A minibinder against a serine/threonine protein kinase domain protein

This site on a serine/threonine protein kinase domain protein posed a mixed chemical problem. A binder had to cover aromatic and aliphatic side chains spread over helices and loops, while accommodating the polar backbone and acidic residues near the target's C-terminus. Every structure and effect on binding described here was predicted by computation, and none was measured.

Target sequence: MSMAYMRLSVADFYDLKKGKVLGRNYRVLEYLGSGWEGEVYKVEERKTGIIRAAKLFYHRKANGENPHIHYAKKLYKLRKCPIVIQYHFHDIIYLKKKKIDFLVSDFVDGEVLSSYIARQKGKRLLPFEALHLLYALTQGVEQIHFQGEYHGDIHSENIMVKKKGLGFEVHLIDLLHLGSPTKDKIQQDVYDLINIFYEMIGGATGYRYCNPHIKQFVLGRKHNLIREQFNTAGHLRLHLENIEWD

Starting binder, 65 residues: MKRKKITNGEIFEIIRRVMKEAEYYGPEAERILEKMVEALDRGDIDAFYDYKDLHERVVERYKRR

Backbone model:
């Protein structure tokens, strides 16, 4: 196997150091990661000690639209959806005379689902555990859709999990897609949920040997079959609830 | 026949209740919950019900103390 190809560069990396004060009220504790919209840091609210997450945006356009403001409004709109990280604060800072927007939200104490799966025996979850987690995700996505929003990029690296007994605390992150949810967007979120379940049980091998009562709704991951069967997250949720065991 | 049909919705409710009680009654109850899930993973509903009944007996024993 040749050297792994690096997919991301650090072209606009701000590289804030531990101890850096952000917007007067927050102190940087730790770099958490980056994507193409910006970088995320673990921060401490200085007066209270409360731990938060701060996302610094890479300004990528100059047409007067501020996508970070639309994102903040989306998070606020979804504030009653427990699966969505809560928005708290938005402000600016100056770095090298450049104006940088940052957004403060809840810090989620957990790990991304992809990492959680990778460290399990066999690199898969037990099928009922995966089903239980899918059910929680489906309920959360249904709530998001009910509020007139959608995710648009559901995958195991955008899901944060923390195990609690046989259950999970679950959060979706990076709800960065804007605009009204079309029928196709809703259906894509539902398809992505089913694809997550397939990943959780170990892909083709796990699917082959999985209990039929648990796996039948996967429909071979055929996109058009899934779209016909499950128009909405609610349809999937009801189906999951009504599967009979004998 | 003694086997009963059960839906995933009913299973989710049973599991939620058992998890809550296992948190209160500790390792013995947690081991029984693990067995219930193992039974579900292999499709053995009779075993699932057997372990559910065992869990109820454990809870009843603690309540009598």
């Amino acid at each position: 196997m040749s050297m792994a190809y690096m997919r991301l560069s650090v072209a606009d990396f701000y590289d804030l150091k531990k101890g850096k004060v952000l917007g007067r009220n927050y102190r940087v504790l730790e770099y958490l990661g980056s994507g193409w919209e910006g970088e995320v840091y673990k921060v401490e609210e200085r007066k209270t000690g409360i731990i938060r997450a701060a996302k610094l945006f890479y300004h990528r356009k100059a047409n007067g639209e501020n996508p970070h403001i639309h994102y903040a409004k989306k998070l606020y709109k979804l504030r009653k959806c427990p699966i969505v990280i809560q928005y708290h604060f938005h402000d600016i800072i100056y770095l090298k005379k450049k104006k940088i927007d940052f957004l403060v939200s809840d810090f989620v104490d957990g790990e991304v689902l992809s990492s959680y799966i990778a460290r399990q025996k066999g690199k898969r979850l037990l099928p009922f555990e995966a089903l239980h987690l899918l059910y929680a995700l489906t309920q959360g996505v249904e709530q998001i859709h009910f509020q007139g929003e959608y995710h648009g990029d559901i995958h195991s690296e955008n899901i944060m999990v923390k195990k609690k007994g046989l259950g999970f605390e679950v959060h979706l992150i990076d709800l960065l897609h804007l605009g009204s949810p079309t029928k196709d967007k809703i259906q894509q979120d539902v398809y992505d949920l089913i694809n997550i379940f397939y990943e959780m049980i170990g892909g083709a091998t796990g699917y082959r040997y999985c209990n039929p009562h648990i796996k039948q709704f996967v429909l071979g991951r055929k996109h058009n079959l899934i779209r016909e069967q499950f128009n909405t997250a609610g349809h999937l949720r009801l189906h999951l609830e009504n599967i009979e065991w004998d | 026949m003694k086997r009963k049909k059960i839906t995933n919705g009913e299973i989710f409710e049973i599991i939620r209740r058992v998890m809550k009680e296992a948190e209160y009654y500790g390792p013995e109850a947690e081991r029984i919950l693990e067995k219930m899930v193992e039974a579900l993973d292999r499709g053995d509903i009779d075993a699932f019900y057997d372990y559910k009944d065992l869990h109820e007996r454990v809870v009843e024993r603690y309540k009598r103390r």

In the starting model, the binder's first helix lay against target F128, L131, H132 and Y135, and its second helix against target F128 and L166. Binder residues 5 to 9 followed the target's C-terminal segment, whose W245 was touched by all three binder helices. Each trial was made from, and compared with, the best design so far, called the reference.

Trial 1 was I11→K + L33→M + L40→F. Binder I11 and L40 had both rested against target F128 and W245, and L33 against target L166. Predicted binding was greatly reduced, and the starting design remained the reference. The binder could no longer be placed reliably. A charge at position 11 or a bulky ring at 40 may have disturbed the aromatic patch, but the effects could not be separated.

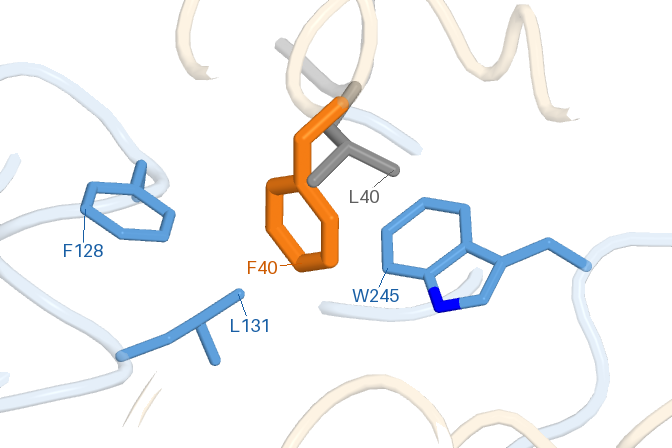
Binder L40→F is shown near target F128, L131 and W245, with the old side chain gray, the new one orange and target residues blue. These views use one predicted model apiece and draw its polar contacts as dashes; a bond that most other predictions lack is treated as absent in the text.

Trial 2 made M19→I in the first helix, where methionine had touched target L166. Predicted binding was essentially unchanged, and the mutation was not kept. Isoleucine met target L166 and G167, so one hydrophobic side chain apparently stood in for another.

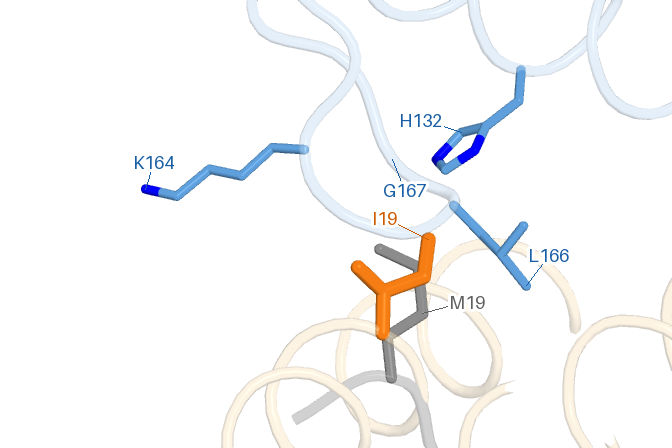
Binder M19→I is shown with target H132, K164, L166 and G167.

In trial 3, R16→D reversed the charge of a first-helix residue that had no consistent partner on the target. The mutation was computed to be favorable and entered the reference. Aspartate formed a hydrogen bond to target H132, while binder N8 stopped packing against target W245. The short carboxylate probably suited the histidine better than a long, positive side chain, adding a polar anchor beside the hydrophobic contacts.

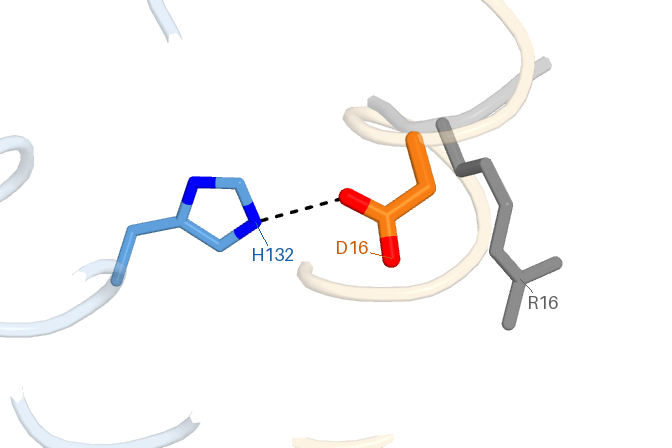
Binder R16→D is shown beside target H132.

Trial 4 combined E23→K + E34→R + L40→M. Binder E23 had grazed target K164, and E34 had lain against target L166. Binder L40 had touched target F128 and W245, with a backbone hydrogen bond to target N211. Predicted binding was reduced, so the set was dropped. Neither new basic residue held a target contact, and methionine kept the aromatic partners without the hydrogen bond. Packing on target W245 also passed from binder I6 to N8. The lost contacts, or positive charge near target K164, could have contributed.

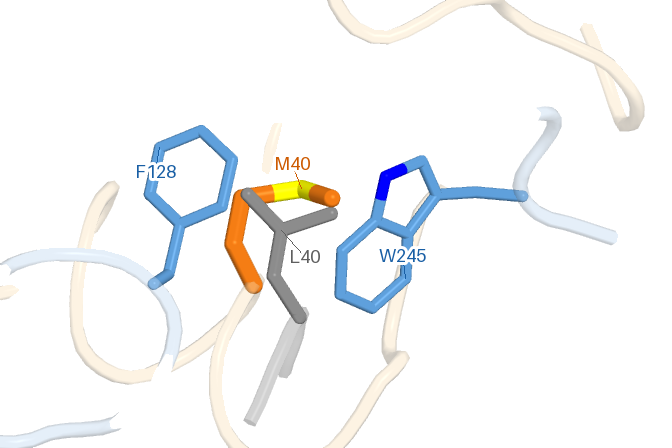
Binder L40→M is shown with target F128 and W245.

Trial 5 altered the second helix with E34→P + L40→V + D41→F. Binder E34 and L40 had the contacts just described, while D41 had touched target P127 and hydrogen-bonded to the backbone of target F128. The combination was computed to be strongly unfavorable and was discarded. No dependable model of the complex emerged. Proline can disrupt a helix, valine has less reach than leucine, and a phenyl ring cannot replace a carboxylate's hydrogen bond, so any of them might have been responsible.

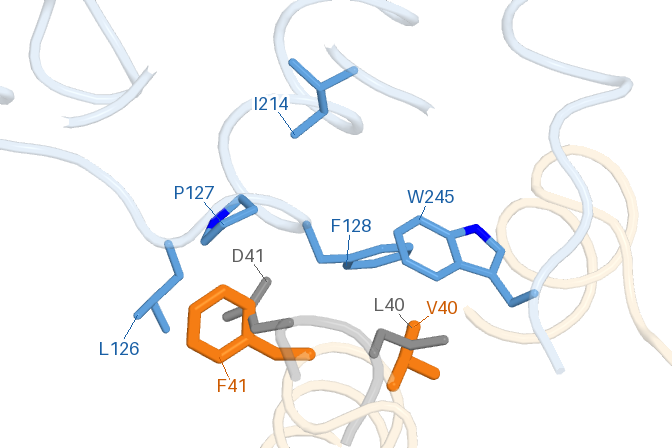
Binder D41→F and L40→V are shown among target L126, P127, F128, I214 and W245.

Trial 6 introduced G9→A + F12→Y + L33→K. Binder G9 had shared a backbone hydrogen bond with target E241, F12 had sat among target F128, L131, H132 and Y135, and L33 had met target L166. Predicted binding was sharply reduced, and the reference stood. The binder's position became too uncertain to read contacts from. Plausible causes included crowding at position 9, a buried hydroxyl at 12 and a charge against the target leucine.

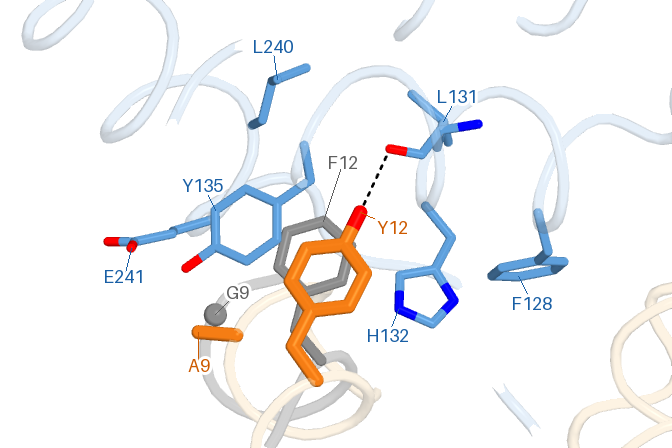
Binder F12→Y and G9→A are shown with target F128, L131, H132, Y135, L240 and E241.

Trial 7 made L33→P alone, replacing a second-helix leucine that leaned on target L166. This was computed to be unfavorable and was not retained. Proline only brushed L166. Binder N8 and V37 gained packing, but binder I6, F12 and M19 lost theirs with target W245, L131 and H132, respectively. Such scattered changes suggested that proline, which lacks a backbone amide hydrogen, had distorted the helix and shifted the binder.

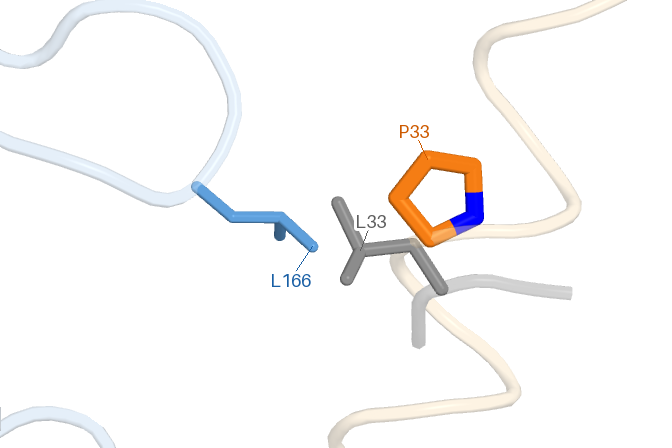
Binder L33→P is shown next to target L166.

Trial 8 returned to M19→I, now with binder D16 present and the methionine touching target H132 and G167. Predicted binding stayed about the same, and methionine was retained. Isoleucine kept G167 and exchanged H132 for target L166, seemingly an even trade.

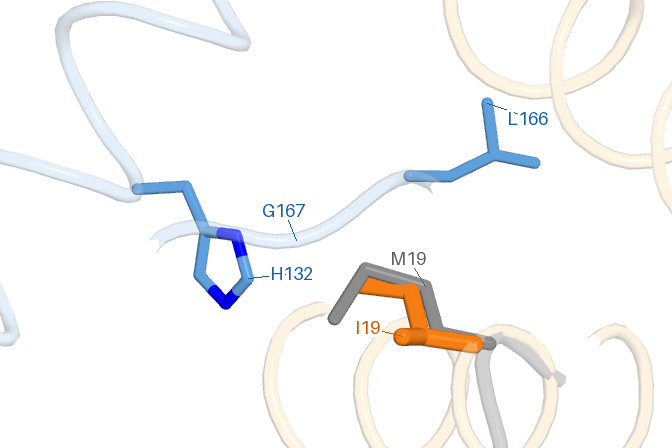
Binder M19→I is shown near target H132, L166 and G167.

Trial 9 was I6→M + N8→G + D41→N. Binder I6 had packed against target W245 and bonded to its backbone. Binder N8 had hydrogen-bonded to target L240, E241, I243 and W245, while D41 had touched target P127 and bonded to the F128 backbone. Predicted binding was improved, and all three mutations were carried forward.

Binder M6 kept only the backbone bond to W245, and G8 only those to E241 and I243. Binder N41 preserved the bond to F128 and lay against target L126. Elsewhere, binder K5 gained a salt bridge to target D246, F12 reached target L240, V37 moved from target F128 to L166, and L40 lost its bond to target N211. Glycine may have let the helix settle closer, or a neutral amide at 41 may have been easier to bury, but no mutation could be credited alone.

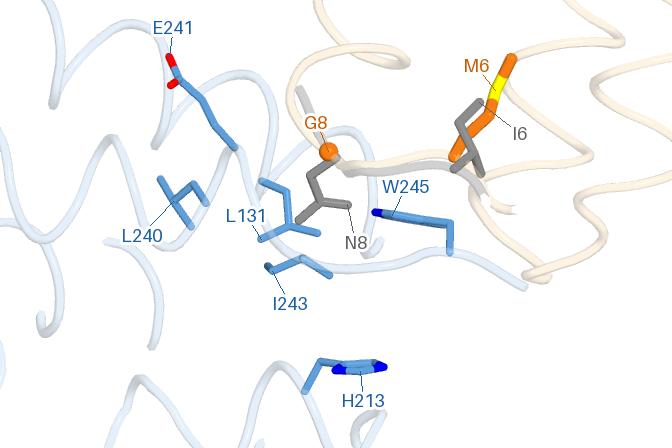
Binder N8→G and I6→M are shown with target L131, H213, L240, E241, I243 and W245.

In trial 10, T7→R replaced a loop threonine that had hydrogen-bonded to the backbone of target E241. The mutation was computed to be roughly neutral and was left out. Arginine bonded to the backbone of target N242, packed against N242 and E244, and formed a salt bridge with E244. The cost of desolvating and ordering a flexible side chain may have offset those gains.

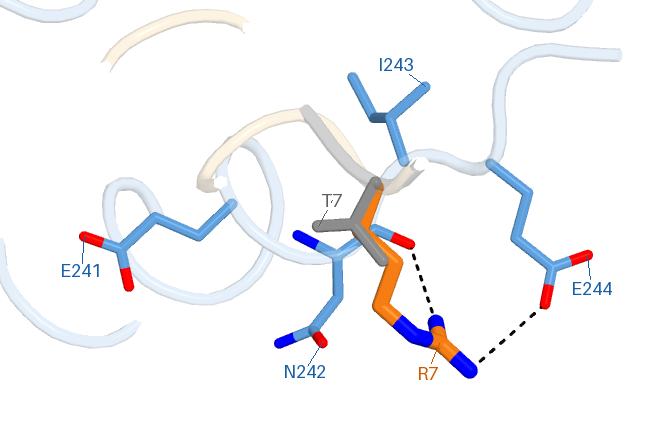
Binder T7→R is shown alongside target E241, N242, I243 and E244.

Trial 11 made V37→M in the second helix, where valine had touched only target L166. Predicted binding was improved, making this the new reference. Methionine contacted both L166 and target F128. Its longer, flexible side chain probably filled the space between these two hydrophobic residues.

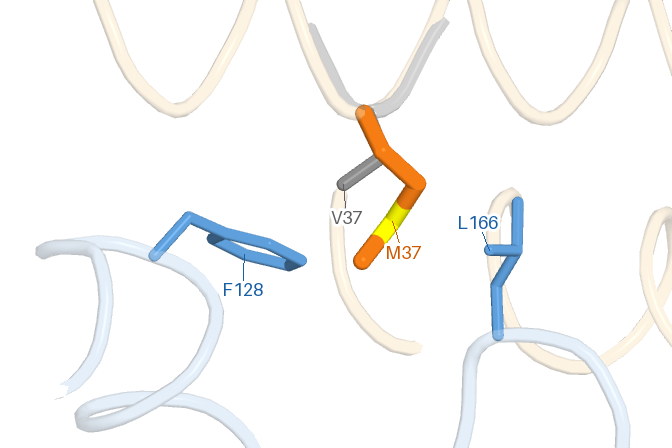
Binder V37→M is shown with target F128 and L166.

Trial 12, M37→A, replaced that same methionine between target F128 and L166. It was computed to be strongly unfavorable, so methionine stayed. Alanine touched only L166, and binder I11, F12 and I15 all lost contact with F128, with I15 meeting L166 instead. The order of methionine over valine and the steep penalty for alanine suggested that reach at this position supported the whole cluster around F128.

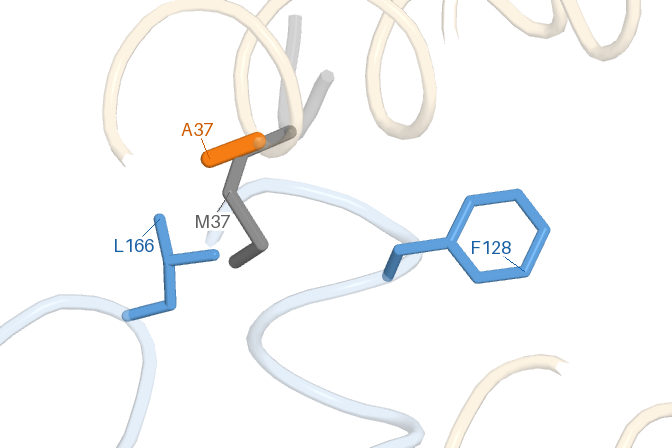
Binder M37→A is shown with target F128 and L166.

Trial 13 placed G8→W at the start of the first helix, where glycine had made backbone hydrogen bonds with target E241 and I243. Predicted binding was greatly reduced, and the reference was kept. Tryptophan packed against target L131, I243 and W245 but lost the E241 bond. Binder T7 and E23 gained contacts, whereas binder K5, F12 and L33 lost theirs with target E244, L240 and L166, respectively. The large ring likely wedged the helix out of its close fit.

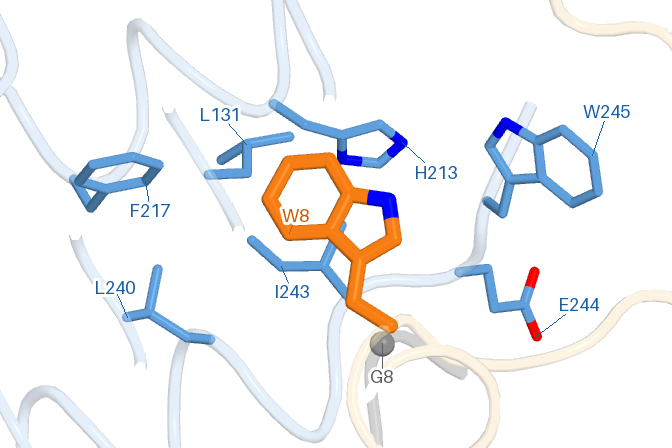
Binder G8→W is shown among target L131, H213, F217, L240, I243, E244 and W245.

Trial 14 made E30→Q at a second-helix position with no lasting target contact. Predicted binding was effectively unchanged, and the mutation was not adopted. Glutamine found no partner either, so this charge appeared to matter little to the interface.

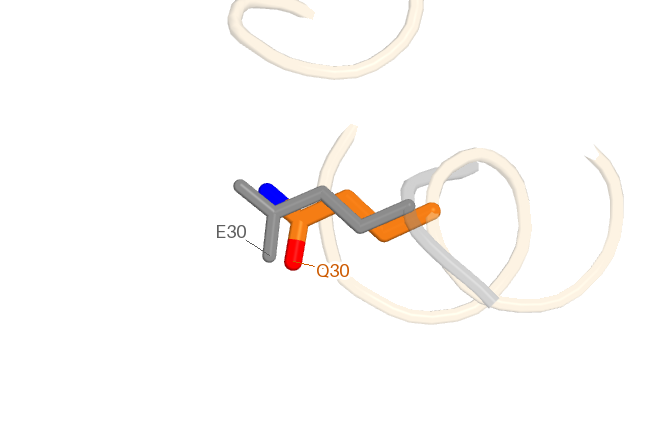
Binder E30→Q is shown with no target residue near enough to be drawn.

In trial 15, G8→L again replaced the glycine bonded to the backbones of target E241 and I243. The change was computed to be unfavorable, and glycine remained. Leucine touched target F128, L131, I243 and W245 but, like tryptophan, gave up the E241 bond. Despite some gains elsewhere, binder F12 lost target L240, D16 lost its bond to target H132, and L40 stopped packing against target W245. The original asparagine had held both backbone bonds, so the likely difficulty was hydrophobic bulk displacing the backbone.

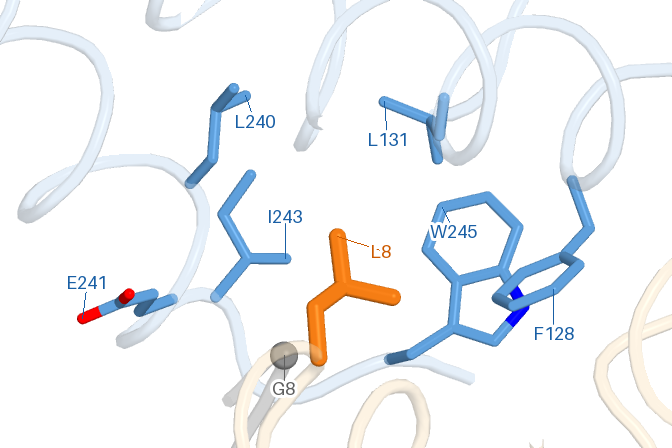
Binder G8→L is shown among target F128, L131, L240, E241, I243 and W245.

Trial 16 combined T7→R + V18→A + I45→L. Binder T7 had lightly touched target E241, I243 and W245, V18 had no regular target partner, and I45 in the third helix had rested on target W245 and D246. Predicted binding was about the same, leaving the reference in place. Arginine again engaged target N242 and E244, alanine made no stable contact, and leucine kept isoleucine's partners. Binder M37 lost target L166, so small gains and losses may have canceled.

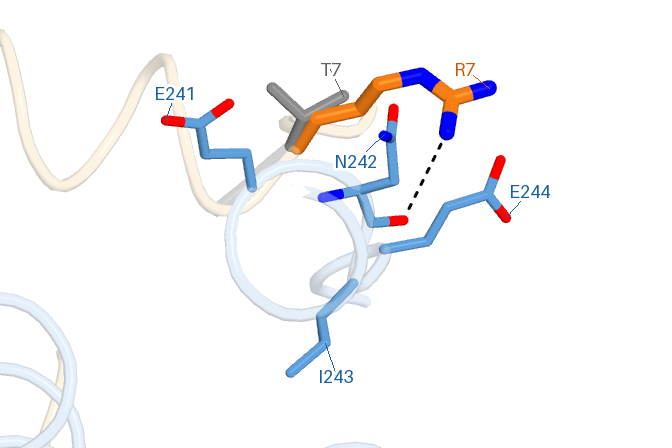
Binder T7→R is shown near target E241, N242, I243 and E244.

The best design overall came from trial 11 and carried I6→M + N8→G + R16→D + V37→M + D41→N. Its predicted binding was greatly improved over the start, and its interface was modelled with confidence.

Final binder: MKRKKMTGGEIFEIIDRVMKEAEYYGPEAERILEKMMEALNRGDIDAFYDYKDLHERVVERYKRR

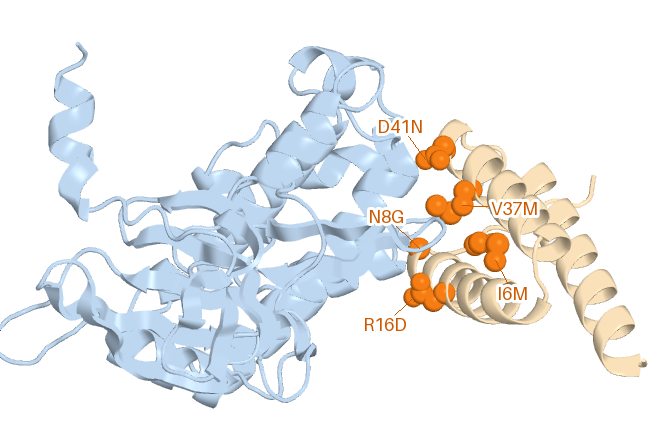
The whole final complex is shown with the target pale blue, the binder pale orange and the side chains that differ from the start as orange spheres.

Taken together, the predictions favored a hydrophobic face over target F128, L166 and W245, built from binder I11, F12, I15, M19, L33, M37, L40 and I45. The clearest preference was for a long nonpolar side chain at 37, spanning F128 and L166, while position 19 accepted methionine or isoleucine. The roles of binder I11, F12, I15, L40 and I45 were inferred from contacts or combined mutations only. Around that face, the predictions favored aspartate at 16 for target H132, and glycine over leucine or tryptophan at 8, with the backbones of binder 6, 8 and 9 bonded to the target's C-terminal segment. The best design also kept a hydrogen-bonding side chain at 41 for the F128 backbone. The predictions argued against hydrophobic bulk at 8, alanine at 37 and proline at 33 and, less certainly, against lysine within the hydrophobic face. An added salt bridge from position 7 brought no predicted gain.